# Designing a minibinder for an acyl-CoA dehydrogenase/oxidase domain

The target is a bacterial protein containing an acyl-CoA dehydrogenase/oxidase C-terminal domain. The site is mostly helical, with hydrophobic patches among charged residues. All structures and binding outcomes here come from computation, not measurement.

Target sequence: MQQERICFGKPLTEFQGIQFQFADMITQIEAARGMVYRAASMIDDGREIELIPRFASMAKYLATKVAMRVTTEAVEILGGHGYTKDHPVERMMRDAKGIQIYEGPSNIQKMVIARSLFKN

Starting binder, 69 residues in three helices: DDDDDDRAAAASFVRLGLLLESAESLVEAMARDPRLANELMDRIYDRRFRVYADPPSGGSVLDQIRRFR

In silico complex, binder last:
Amino acid sequence: MQQERICFGKPLTEFQGIQFQFADMITQIEAARGMVYRAASMIDDGREIELIPRFASMAKYLATKVAMRVTTEAVEILGGHGYTKDHPVERMMRDAKGIQIYEGPSNIQKMVIARSLFKN
Amino acid sequence: DDDDDDRAAAASFVRLGLLLESAESLVEAMARDPRLANELMDRIYDRRFRVYADPPSGGSVLDQIRRFR
């Protein structure tokens, strides 16, 4: 009964845990892309100008946070399975961090967003 | 100068869009074959590097971002 070794699920169980992690990553990327596109569209249209700083900061904050998480998790997944030799993915992680700092640290972006919510 | 500020703002969103496209490519490469993910990302990332240094100017910010999908 060779099928029971294939049906033990051990390889599928390992892949399923990673597959769920990938599903979360793609979902977060799509959410961040939506925010970036929305902010870009507001800038292009020139409507709701008073809201542009809030949405620009939301897009910057979310996109860099998601990119940092995805690249960090990718480094861990690849390293944990022995696939990394040299590091395009680690270079991408460093570049994601650099963009996060260059565009304004997350605290600055959160400050802009919070000011738009709590200002009287 | 106002033109420099507008170019810097547009470049900012182009870089964000490129970063997200690269992150998506990374996840898709790992899902396809984790053994080849570094090789695939090396090729994709090098092709996108010029855009980080000198993003396109003029026109719609959204259109500039979409060019990398």

Each design adds substitutions to the template, the best binder so far. Residues belong to the binder unless labelled as the target's.

## Helix 1 and its neighbours

The first design combines L20V, A29I and A37V. Leu20 touches target Ala32, Arg33 and Ala63; neither Ala29 nor Ala37 makes steady contact. Affinity is estimated to be higher than the starting binder's. Val20 loses target Ala63, Ile29 makes no steady contact, and Val37 reaches target Leu78. That hydrophobic contact may help, though no substitution is isolated. This becomes the template.

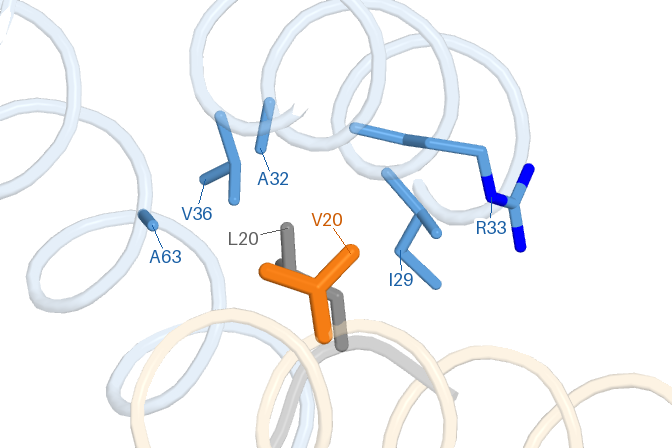
L20V near target Ala32, Arg33 and Ala63, with the old side chain gray, the new one orange and target residues blue. Here and below, any dashes link polar atoms that lie close in one sampled model; the text goes by what most predictions agree on, which may be fewer bonds.

Next come L19M and E21D. Leu19 rests on target Ala67 and Ala96; Glu21 pairs with target Arg33 and hydrogen-bonds to target Tyr37. The binder is expected to bind no differently, so the template stays. Met19 reaches more of the pocket and Asp21 keeps only the salt bridge, apparently preserving the chemistry that matters.

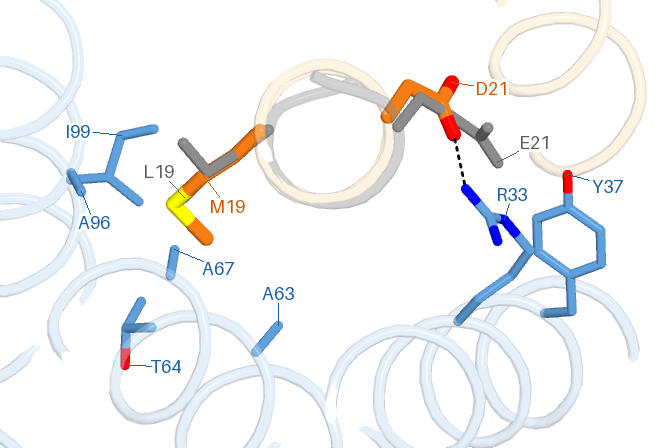
L19M and E21D with target Arg33, Tyr37, Ala67 and Ala96.

G17V, E24M and M30I follow. Gly17 grazes target Val36, Glu24 pairs with target Arg33 near target Glu30, and Met30 contacts target Phe22, Ala74 and Leu78. Predicted recognition deteriorates. Val17 meets target Tyr37, Ile30 keeps methionine's partners, and Met24 gives up the salt bridge, perhaps costing more than it saves in charge repulsion.

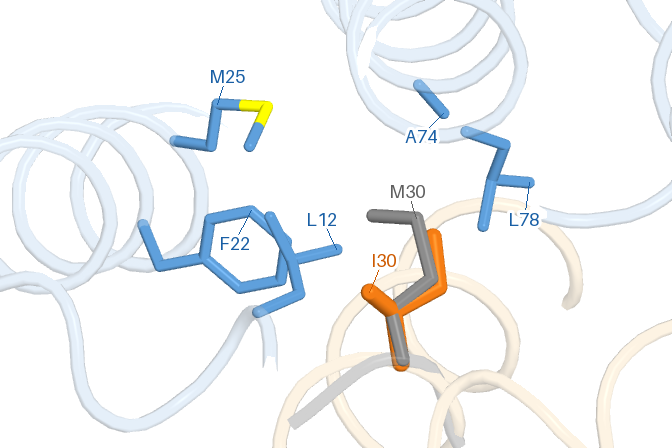
M30I with target Phe22, Ala74 and Leu78.

L16E and M30G alter Leu16, which lies against target Val36, Ala59, Lys60 and Ala63, and Met30, beside target Phe22. Predicted binding drops sharply. Glu16 retains only target Lys60 and Ala63, while Gly30 just brushes target Leu78. Two hydrophobic anchors are probably lost, and glycine may loosen the helix.

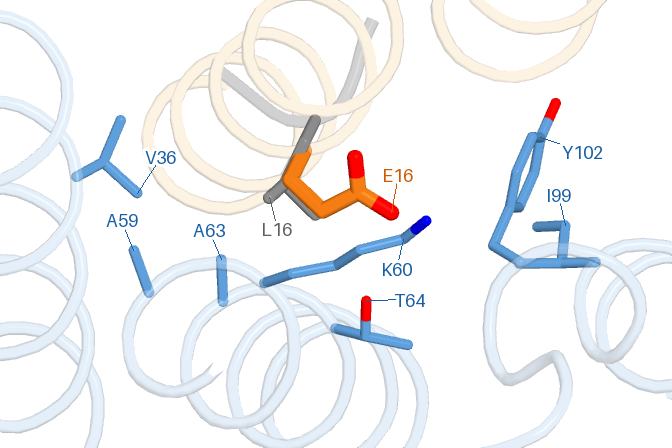
L16E with target Val36, Ala59, Lys60 and Ala63.

Consider G17N, S22V and A31K. Gly17 skims target Val36, Ser22 touches target Met92, and Ala31 touches target Phe22. Computed affinity decreases. Asn17 makes only glancing contact and the others keep their partners, but Phe13 and Leu16 lose some, suggesting a shift in helix 1.

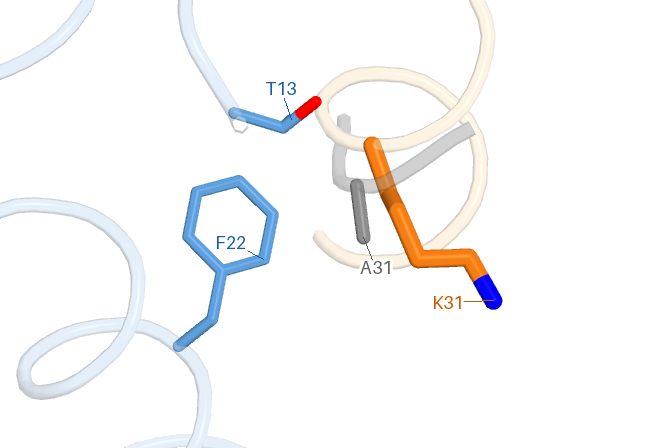
A31K with target Thr13 and Phe22.

## Across the three helices

S22L and N38A change Ser22, beside target Met92, and Asn38, which hydrogen-bonds to target Thr84 and touches target Pro88. Estimated affinity is close to the template's, and neither is kept. Leu22 still meets target Met92, and Ala38 touches target His87. The lost hydrogen bond seems dispensable.

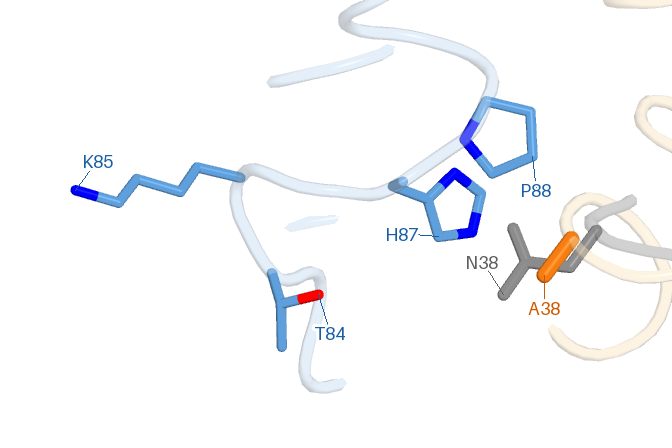
N38A with target Thr84, His87 and Pro88.

F13W, L26W and Y52N come together. Phe13 fills a pocket including target Val36, Ala39, Ala40 and Ala56; Leu26 contacts target Ala74, Val89 and Met92; Tyr52 grazes target Asp95. This variant is predicted to bind far worse. The complex cannot be modelled reliably, so new contacts are unknown. Either tryptophan may overfill its pocket.

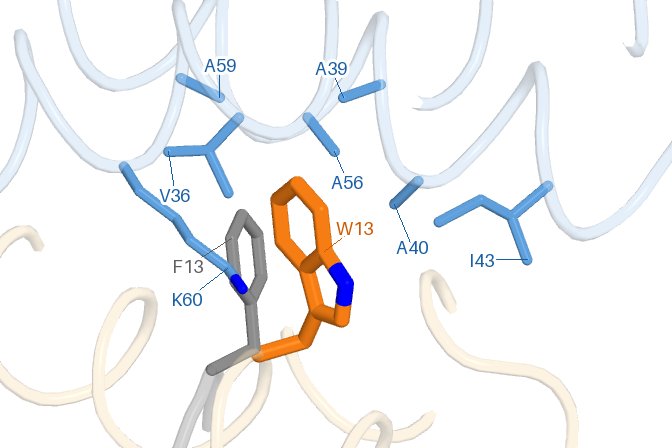
F13W with target Val36, Ala39, Ala40 and Ala56.

Now N38A is paired with I65V. Asn38 touches target Thr84 and Pro88, and Ile65 rests on target Tyr37. Recognition is predicted to improve. Ala38 only brushes target Pro88, while Val65 meets both Val36 and Tyr37 of the target. The smaller valine may seat helix 3 better, but its effect is not isolated. Both substitutions join the template.

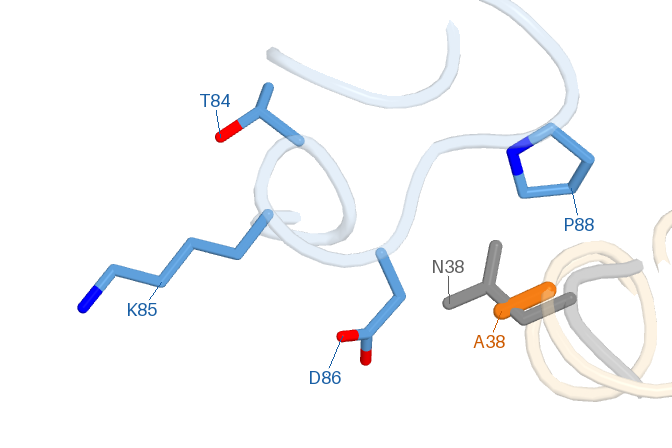
N38A with target Thr84, Lys85 and Pro88.

## The N-terminus and the helix 1 face

D4E and D6R replace aspartates with no steady target contact. Predicted binding moves neither up nor down, and the template stands. The new residues also lack steady contacts, probably explaining why even a charge reversal is tolerated.

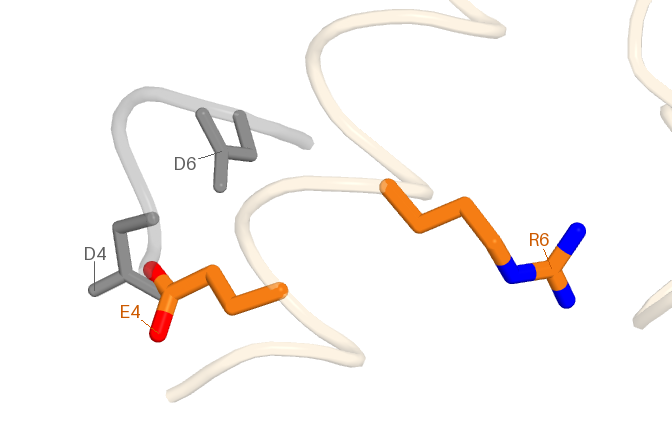
D6R and D4E, with the old binder laid onto the new pose and no target residue near enough to draw.

D3A and L19A alter Asp3, which has no steady partner, and Leu19, which touches target Thr64, Ala67 and Ala96. Computed affinity decreases greatly. Ala3 remains out of contact, and Ala19 only skims target Ala67 and Ile99. Since methionine is tolerated here, this pocket appears to need a sizeable hydrophobic side chain.

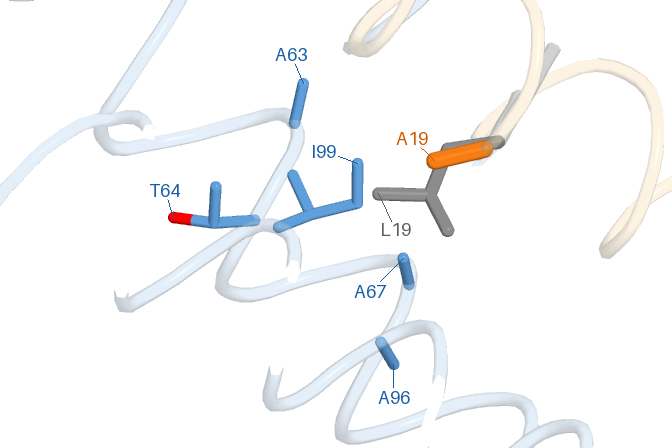
L19A with target Thr64, Ala67, Ala96 and Ile99.

Next are S12R and L26M. Ser12 hydrogen-bonds to target Glu103, and Leu26 sits against target Ala74, Val89 and Met92. Estimated affinity is far below the template's. Arg12 loses the hydrogen bond and approaches target Lys60, plausibly causing repulsion. Met26 adds target Val70 and Thr71, so more contacts need not mean better predicted binding.

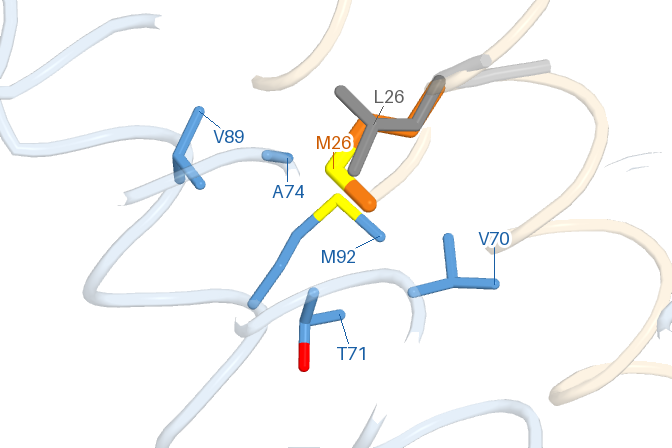
L26M with target Val70, Thr71, Ala74, Val89 and Met92.

## Helix ends, loops and helix 3

F13L, S60A and R69E change Phe13 in its alanine-lined pocket, Ser60, which hydrogen-bonds to target Asp44, and Arg69, near the like-charged target Arg33. The binder is predicted to bind worse. Leu13 no longer reaches target Ala56 and Ala59, and Ala60 loses the hydrogen bond. These losses may outweigh Glu69's new hydrogen bond to target Tyr37.

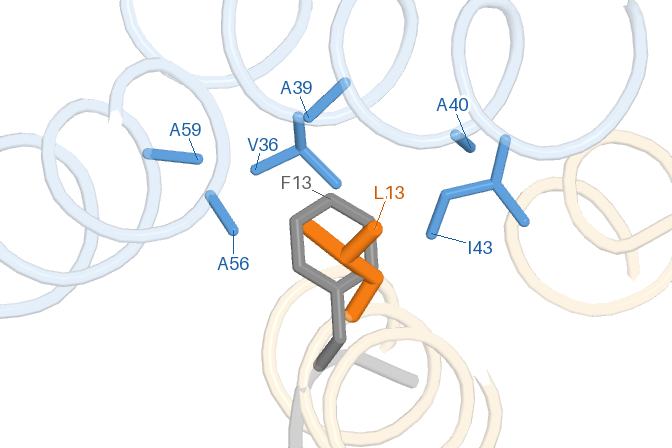
F13L with target Val36, Ala40, Ala56 and Ala59.

M30L and S60T replace Met30, against target Phe22, Ala74 and Leu78, and Ser60, bonded to target Asp44. Predicted recognition continues essentially unaltered, as does the template. Leu30 keeps the same partners, and Thr60 touches target Asp44 without the hydrogen bond. That bond therefore seems inessential, which shifts suspicion in the previous design toward F13L or R69E.

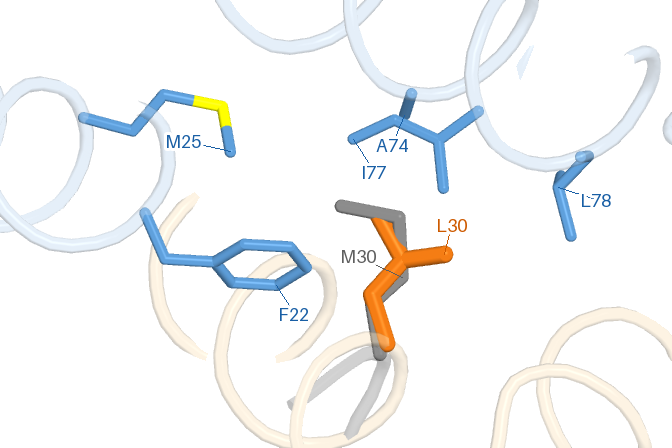
M30L with target Phe22, Ala74 and Leu78.

A31L and P34S alter Ala31, touching target Phe22, and Pro34, touching target Tyr83. Predicted binding falls steeply. No trustworthy placement emerges, so contacts cannot explain this. Leucine may crowd the interface, or losing proline may disturb the start of helix 2.

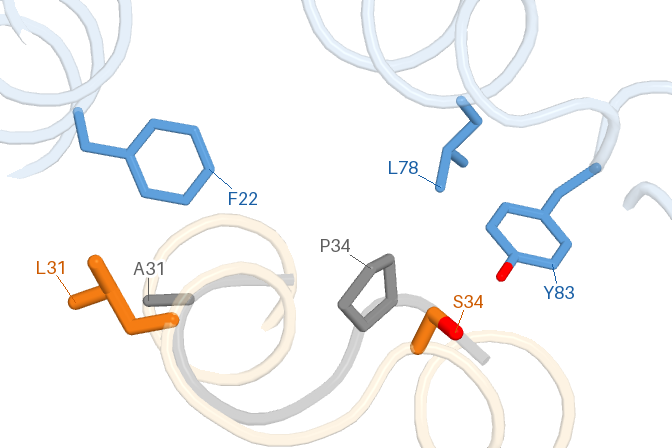
P34S and A31L, laid onto the earlier design's pose, with target Phe22, Leu78 and Tyr83.

A31M and L62W enlarge Ala31, beside target Phe22, and Leu62, which contacts target Tyr37 and Ala40. Modelled affinity decreases. Met31 still touches target Phe22; Trp62 trades target Ala40 for target Ser41 and keeps the backbone hydrogen bond to target Asp44. Either position may have little room for bulk.

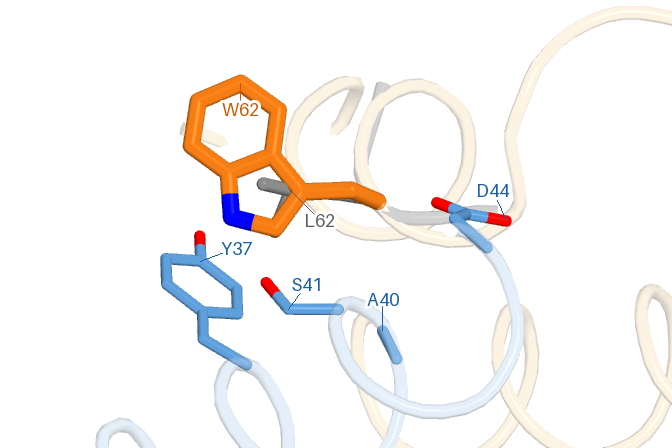
L62W with target Tyr37, Ala40, Ser41 and Asp44.

E21I, L62F and R66N replace Glu21, paired with target Arg33, Leu62, on target Tyr37 and Ala40, and Arg66, also on target Tyr37. Affinity is estimated to be much lower than the template's. Ile21 cannot form the salt bridge, and Phe62, like tryptophan, loses target Ala40. Asn66's hydrogen bond to target Tyr37 apparently does not compensate.

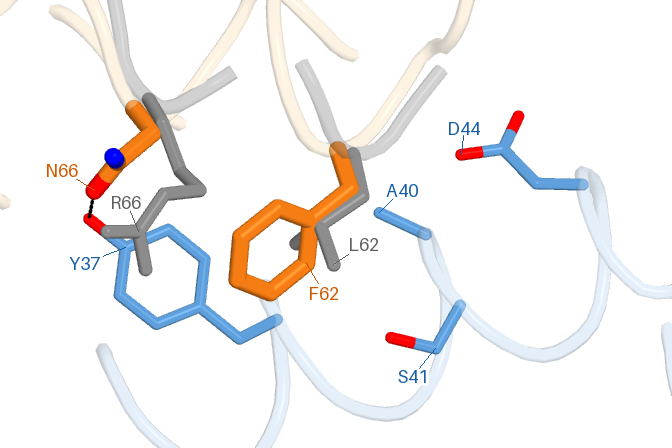
L62F and R66N with target Tyr37, Ala40 and Asp44.

## What the target wants

The best design carries L20V, A29I, A37V, N38A and I65V. Its interface is confidently modelled, and it is predicted to bind better than the starting binder.

Final sequence: DDDDDDRAAAASFVRLGLLVESAESLVEIMARDPRLVAELMDRIYDRRFRVYADPPSGGSVLDQVRRFR

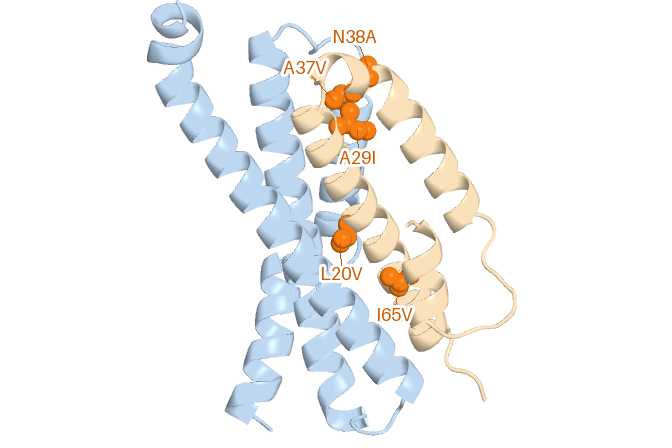
The final complex, with the target pale blue, the binder pale orange and side chains that differ from the start as orange spheres.

The predictions favor a hydrophobic face on helix 1: phenylalanine at 13, leucine at 16 and 26, and leucine or methionine at 19 and 30. Valines at 20, 37 and 65, alanine at 38 and Leu62 complete the favored surface. The predictions also favor acidic residues at 21 and 24 facing target Arg33, and Ser12 beside target Glu103. Tyr45, Asp46 and the backbone bonds from 61 and 62 to target Asp44 persist, though their importance is untested.

The predictions discourage stripping back the hydrophobic anchors, placing a negative charge at 16 or a positive charge at 12, enlarging Gly17 or Ala31, replacing Pro34, and introducing tryptophan at 13 or 26 or an aromatic ring at 62. Because the substitutions come in groups, each of these preferences remains an inference.